Researcher: The target is a DUF86 domain-containing protein: MNKIDINKKLIIDRIDIIQKSVERLKKMRKMSQGKFALEDNFAIAEHNLRRALEAVFDIGSHILSRIPHVQVSAYKEIAQKLGEYKIISKKFAENNLTEMAGYRNRLTHFYFDVTPLEMYKIVKKDLGDFDTFLNYIKVFLSHHSKRK

The starting minibinder is: SPDDEPDSPEDEFRRFGALMEDLHDLVDEFVEAGPRATEARLRAALRRAMRRHDPDPDEVPEMIEGALAAWRILREQRATKTGEEARRLREALQ

In silico complex, binder last:
């Protein structure tokens, strides 16, 4: 009975956002780099990447908020704590999710830009990181399921 | 039930962490092994690791399938990056 009380609806809603946003980004892989860099296409990519990253860290923050005595104040700290508490692997936390936290910060701060070239590379090569994150969350939820 | 004394929330979470660390380490090990790793070998290793933790048998199938799914994604990402690195090296040598 005494498993951590997780709001599954919140997590499932965020999973849906991640899946839909990533699906949209995958469709943009067919574009040439030049077409991708056009203002409207870049805006669509930025919007979807930002939404997917926000949802990733919303899920992480929620899970961590349900662990006694855990406090986080930055996205990279969320990534570190998810690895520390074994919700995701240490390697994924230190490398992939920490990099995603960096992009999360850059997409919301006026001081740092993600260039069209950098965004294009993410769309071409790094969207699998979202799928990997979701599989870690599914394993976590399997253990913390109240249905059994 | 063989256990009449419930764990504290902290003890349960510590046991979860120990289980997941073993599963994550196996996935990472099999990714690093590359083409020699097989799903059958990883599944067997995951089952052995889970037995050490005396898990709820109703949770075992989903946890194993989740770890296998993570492994499939990570191995495909590694294979893609390795192929791209080889192409870039060939291009640099042109």

Modeller: All structures and binding outcomes here are predictions, not measurements.

Researcher: Is the Glu59Tyr candidate an improvement over the starting binder?

Modeller: No, it's a predicted step backward. Glu59, in binder helix 3, forms a salt bridge with target Lys3 and both hydrogen-bonds to and rests against target His143. Tyrosine cannot be placed reliably, but losing the negative charge may explain the decline. The starting binder remains the template, meaning the best design so far.

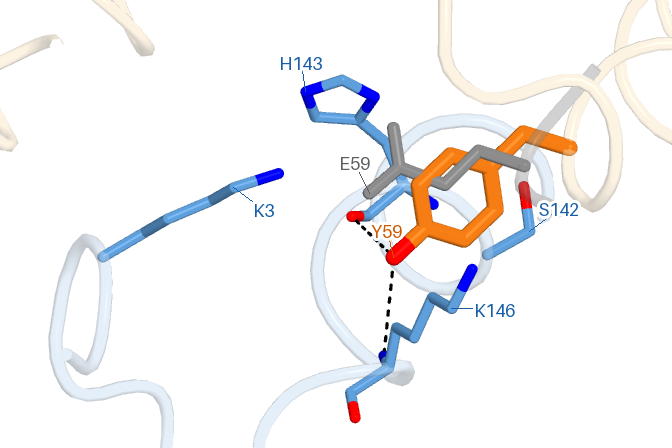
Glu59Tyr is shown with the old side chain gray, the new one orange, and target Lys3, Ser142, His143 and Lys146 blue. The close-ups each come from a single predicted structure, whose polar contacts are dashed; a bond that most other predictions lack is treated as absent in the text.

Researcher: How does Ala69Gly compare with the template?

Modeller: It probably outperforms it by a wide margin. Both residues at this helix 3 position only graze target Asn135. Binder Ala70 gains contact with target Tyr136, while binder Glu12 and Ile73 lose, respectively, a hydrogen bond to target His143 and contact with target Thr132. Removing the methyl group may let the helix settle closer, though the contacts hardly explain so large a gain. Gly69 joins the template.

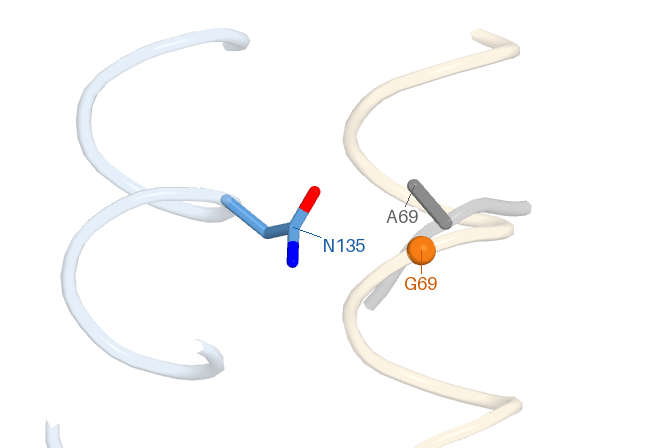
Ala69Gly is shown beside target Asn135.

Researcher: Is binding lost with Ala70Trp?

Modeller: Yes, predicted binding declines sharply. Alanine fits against target Tyr136, and tryptophan also reaches target Asn135 and Val139. However, binder His24 loses its hydrogen bond to the target's Ile88 backbone, and binder Asp28 and Ile73 come off target Lys91 and Gly128. The bulky ring may prop the surfaces apart.

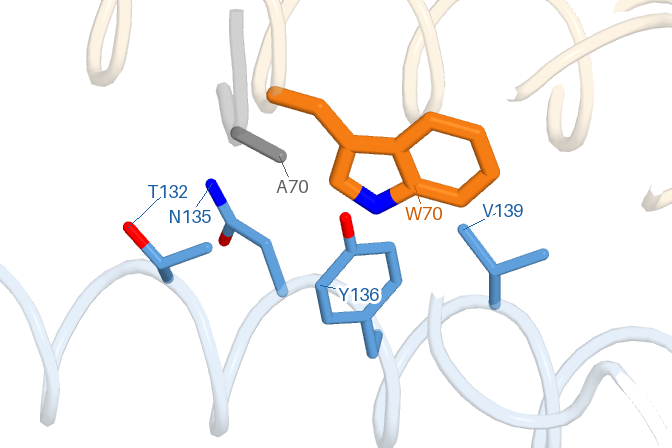
Ala70Trp is shown with target Thr132, Asn135, Tyr136 and Val139.

Researcher: Does Asp28His bring about stronger binding?

Modeller: No, modelled binding weakens greatly. Either residue in this helix 1 position hydrogen-bonds to target Ser89 and lies against target Lys91, but histidine lacks the negative charge that suits a neighbouring lysine. That may matter, as may two lost hydrogen bonds: binder His24 to the target's Ile88 backbone, and binder Glu62 to target Ser142.

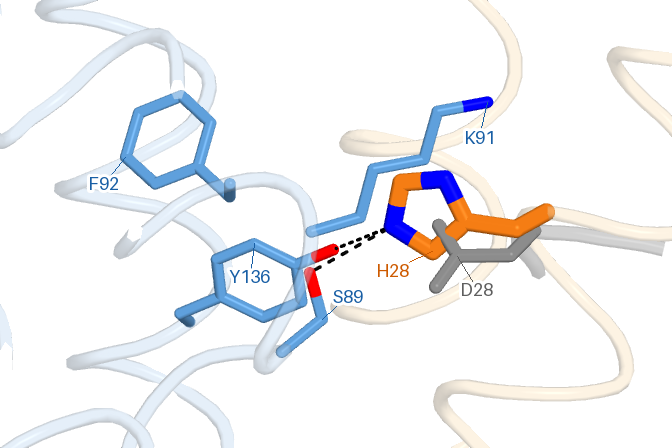
Asp28His is shown with target Ser89, Lys91, Phe92 and Tyr136.

Researcher: Suppose someone swaps in Leu23Val. Is that an upgrade?

Modeller: No, the prediction is more of a wash. Leucine, in helix 1, only brushes target Val139, and the shorter valine has no lasting contact, so there seems little to lose. The template keeps leucine.

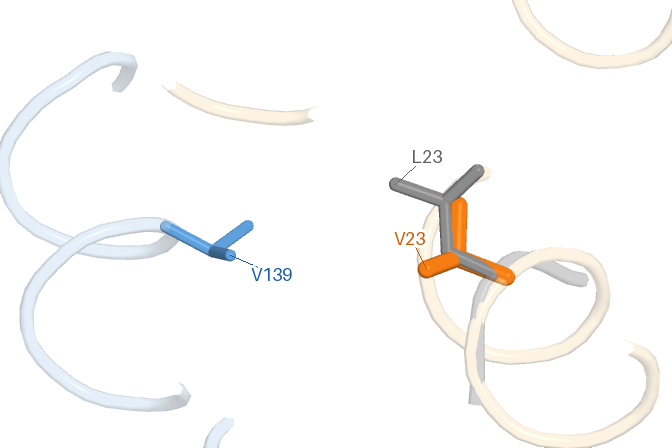
Leu23Val is shown with target Val139.

Researcher: Does Pro9Ala improve on the template?

Modeller: No, it's predicted to be on par. Proline, early in helix 1, skims target Pro68, while alanine skims target Asn2 and Ile4. Trading such marginal contacts apparently matters little, and proline stays.

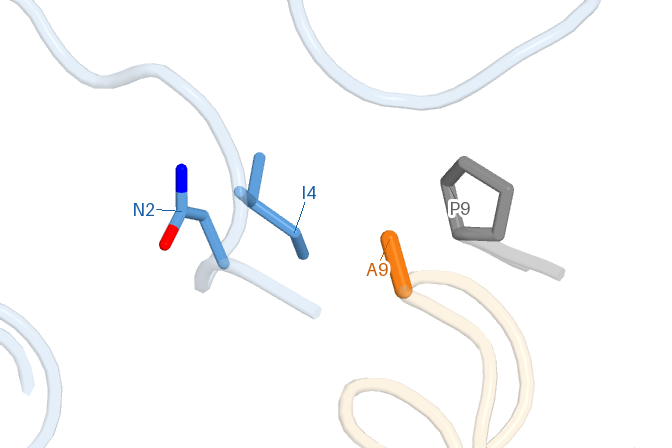
Pro9Ala is shown near target Asn2 and Ile4, with the old binder laid onto the new pose.

Researcher: Evaluate how Gly66Ser affects the binder.

Modeller: It probably matches the template. Glycine, in helix 3, lightly touches target Asn135, Lys138 and Val139, and serine sits more firmly against the latter two. Meanwhile, binder Glu59 exchanges its salt bridge to target Lys3 for contact with target Lys146. These effects may cancel, and glycine is retained.

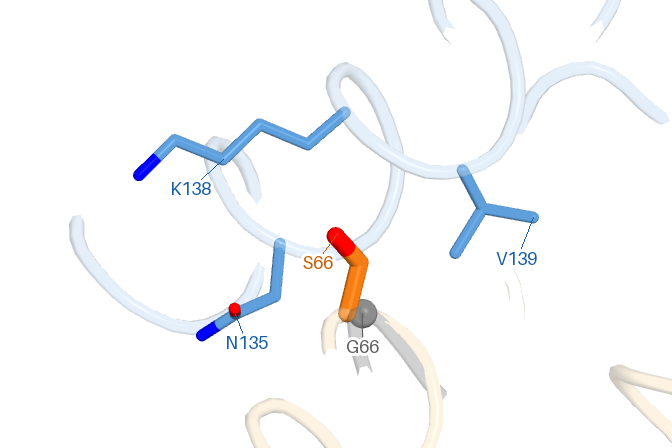
Gly66Ser is shown with target Asn135, Lys138 and Val139.

Researcher: Is binding lost with His24Gln and Asp28Ser together?

Modeller: Yes, computed binding falls steeply. His24, in helix 1, nestles among target Lys86, Ile88, Ser89 and Tyr136, hydrogen-bonding to the backbone of Ile88 and Ser89. Glutamine still touches Ser89 but bonds to the Lys86 backbone instead. Serine gives up Asp28's hold on target Ser89 and Lys91, and binder Ala70 leaves target Tyr136. New contacts with target Ile87 and Thr132 apparently cannot compensate. This candidate doesn't separate the costs of the two changes.

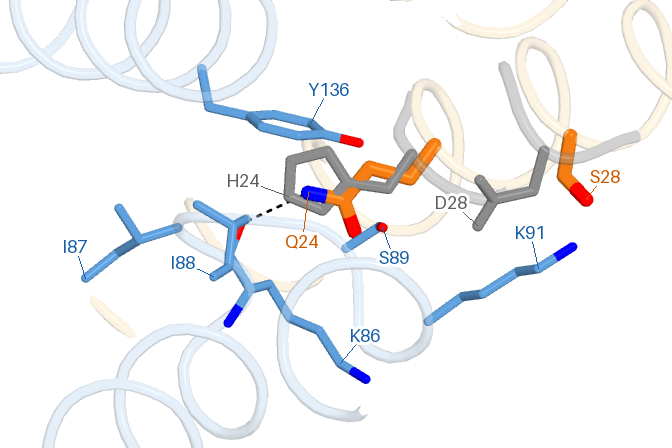
His24Gln and Asp28Ser are shown with target Lys86, Ile88, Ser89, Lys91 and Tyr136.

Researcher: Does Glu84Ala give stronger binding than the template?

Modeller: No, predicted binding matches it. Binder Glu84, in helix 3, forms a salt bridge with target Lys125, whereas alanine makes no stable contact. Salt bridges exposed to water often contribute little, which may apply here. Glutamate stays.

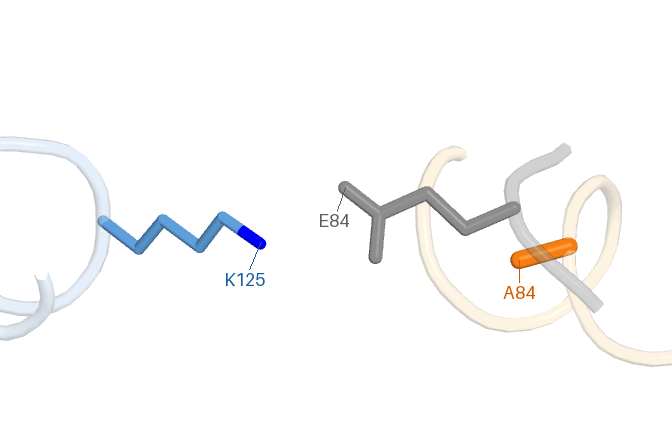
Glu84Ala is shown with target Lys125.

Researcher: Would swapping in Ala70Gln be an upgrade?

Modeller: No, a large predicted downgrade. Glutamine keeps alanine's contact with target Tyr136, adds target Thr132 and Asn135, and hydrogen-bonds to the Thr132 backbone. Yet binder His24, Asp28 and Ile73 lose the same interactions as with tryptophan. Since polar and aromatic replacements behave alike, size is the likely problem.

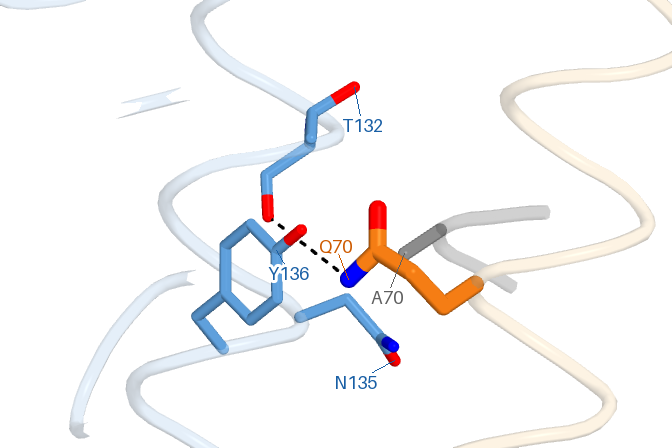
Ala70Gln is shown with target Thr132, Asn135 and Tyr136.

Researcher: Is the Gly17Met candidate an improvement?

Modeller: Yes, a predicted improvement. Glycine, in helix 1, scarcely reaches target Lys86, while methionine lies against both Tyr85 and Lys86. Binder Phe16 also gains contact with target Ile87. The flexible, nonpolar side chain plausibly fills space beside the tyrosine ring and lysine's carbon chain, and it favors a helix more than glycine does. Met17 is carried forward.

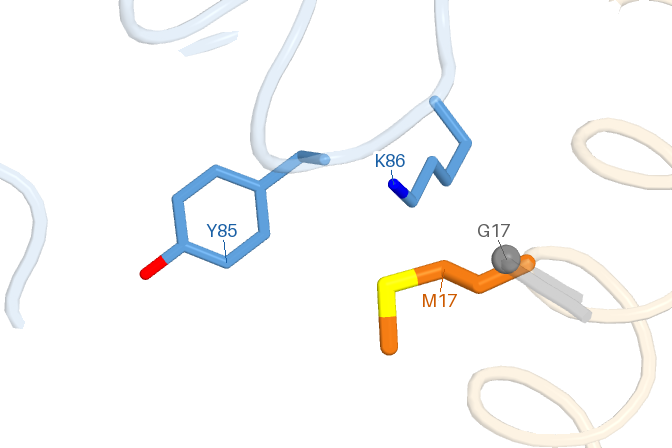
Gly17Met is shown with target Tyr85 and Lys86.

Researcher: How do Glu32Ala and Ala70Gly together compare with that template?

Modeller: The pair probably underperforms it. In helix 1, Glu32's salt bridge to target Lys91 disappears. Binder position 70 leaves target Tyr136 and only grazes Asn135. Binder His24 also loses its hydrogen bonds to the target backbone, although new links form to target Lys146, Asn135 and Gly128. Either change could be responsible, and neither is kept.

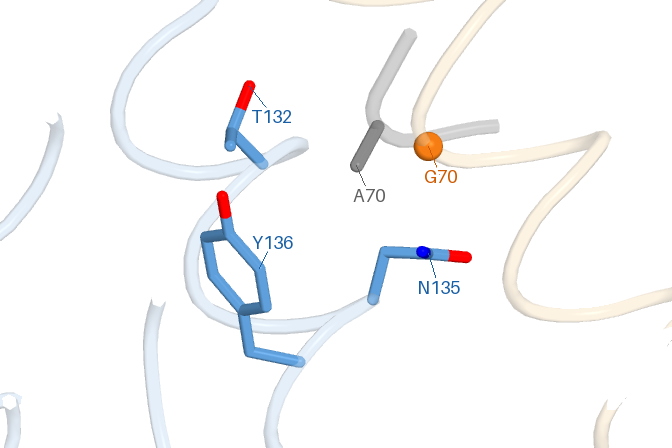
Ala70Gly is shown with target Thr132, Asn135 and Tyr136.

Researcher: Is binding lost with Arg88Ala?

Modeller: No, it's expected to be preserved. Neither residue at this helix 3 position consistently engages the target, which fits the neutral result. Arginine remains.

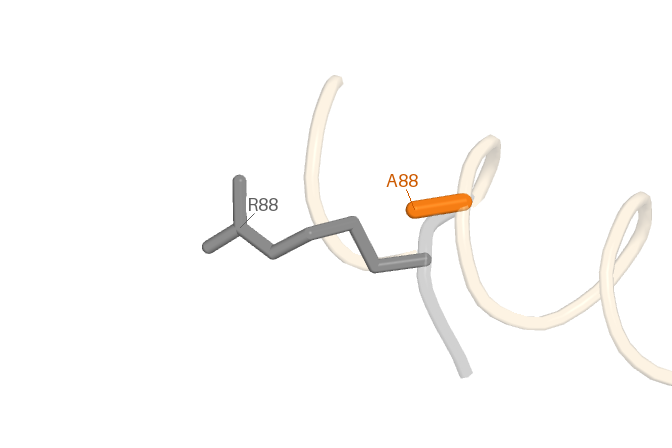
Arg88Ala is shown with no target residue close enough to draw.

Researcher: Does Asp11Ala strengthen binding?

Modeller: No, modelled binding matches the template. Neither aspartate nor alanine holds a target contact from this spot in helix 1, so the charge seems unimportant to the interface. The template is unchanged.

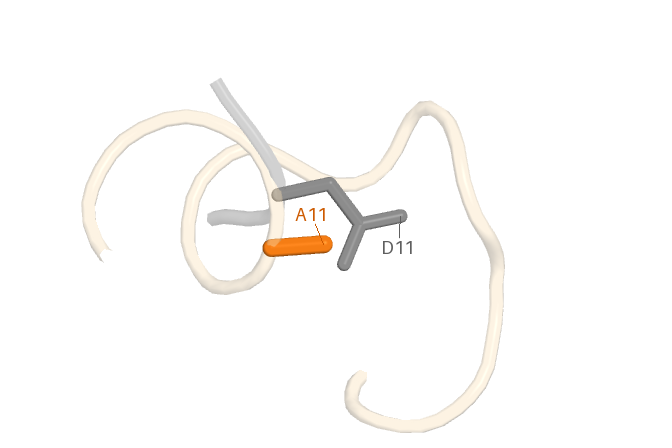
Asp11Ala is shown with no target residue near enough to include.

Researcher: Suppose someone swaps in Met20Ser and Ile73Val. Is that an upgrade?

Modeller: Yes, a predicted upgrade. In helix 1, methionine's contacts with target Lys86, Val139 and Phe140 give way to a hydrogen bond from serine to the Lys86 backbone. In helix 3, valine keeps isoleucine's contacts with target Gly128 and Asp131. Binder Pro9 settles against target Asn2 and Ile4, and binder Glu10 against target Pro68, while binder Phe16 leaves target Ile87 and binder Glu62 loses its bond to target Ser142. Smaller side chains may allow a better overall fit, but neither change can take sole credit. Both enter the template.

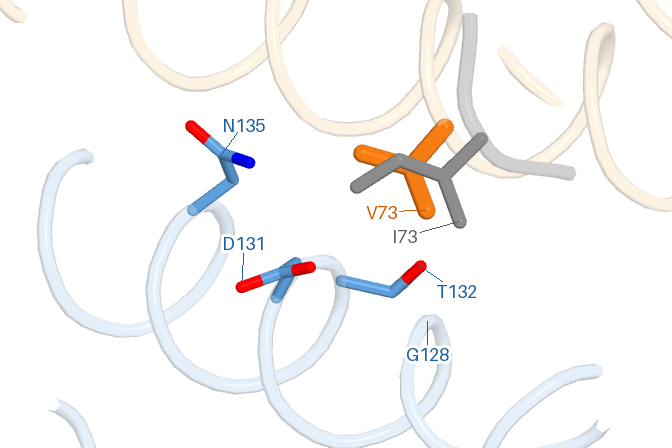
Ile73Val is shown with target Gly128, Asp131, Thr132 and Asn135.

Researcher: Is Val73Thr an improvement over that template?

Modeller: No, it's computed to be on par. Threonine, similar in size to valine, stays against target Asp131 and trades Gly128 for contact and a hydrogen bond with target Thr132. Binder Gln77 gains a hydrogen bond to the target's Lys125 backbone. The cost of taking polar groups out of water may offset these gains. Valine stays.

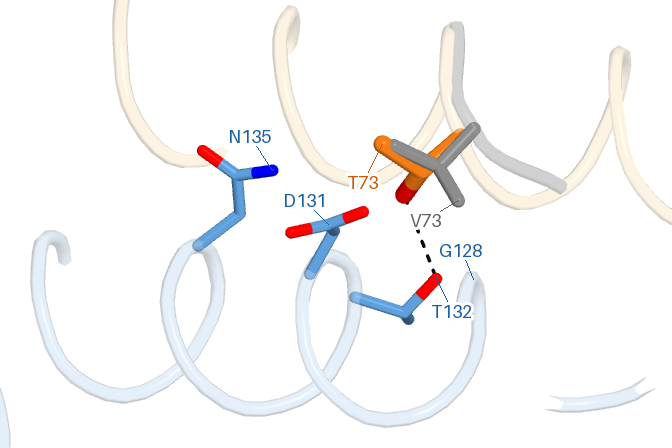
Val73Thr is shown with target Gly128, Asp131, Thr132 and Asn135.

Researcher: Which candidate is best overall?

Modeller: The one combining Gly17Met, Met20Ser, Ala69Gly and Ile73Val. It is predicted to bind far better than the start, with a confidently modelled interface: SPDDEPDSPEDEFRRFMALSEDLHDLVDEFVEAGPRATEARLRAALRRAMRRHDPDPDEVPEMIEGALGAWRVLREQRATKTGEEARRLREALQ

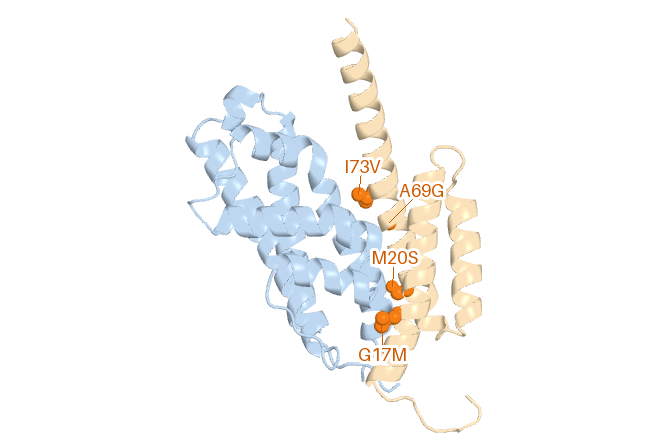
The final complex shows the target pale blue, the binder pale orange, and side chains that differ from the start as orange spheres.

Researcher: What does this target want from a binder?

Modeller: On binder helix 1, the predictions favor a nonpolar side chain such as methionine at 17, against target Tyr85 and Lys86. They also favor aspartate at 28 beside target Lys91, and keeping His24 bonded to the target backbone, although His24 changes only in a pair. Binder Phe13 and Phe16 supply aromatic packing, but no candidate tests them.

On helix 3, they favor glutamate at 59 near target Lys3 and His143, glycine at 69 by target Asn135, and alanine at 70 against target Tyr136. Binder Ser20 and Val73 are favored together, with threonine doing about as well at 73. Binder positions 9, 11, 23, 66, 84 and 88 tolerate the changes tried.

The predictions argue against bulk at 70, against pairing glycine there with the loss of Glu32, and against giving up the acids at 28 or 59. Extra local contacts appear to be a poor trade when they loosen the hold of binder His24 and Asp28.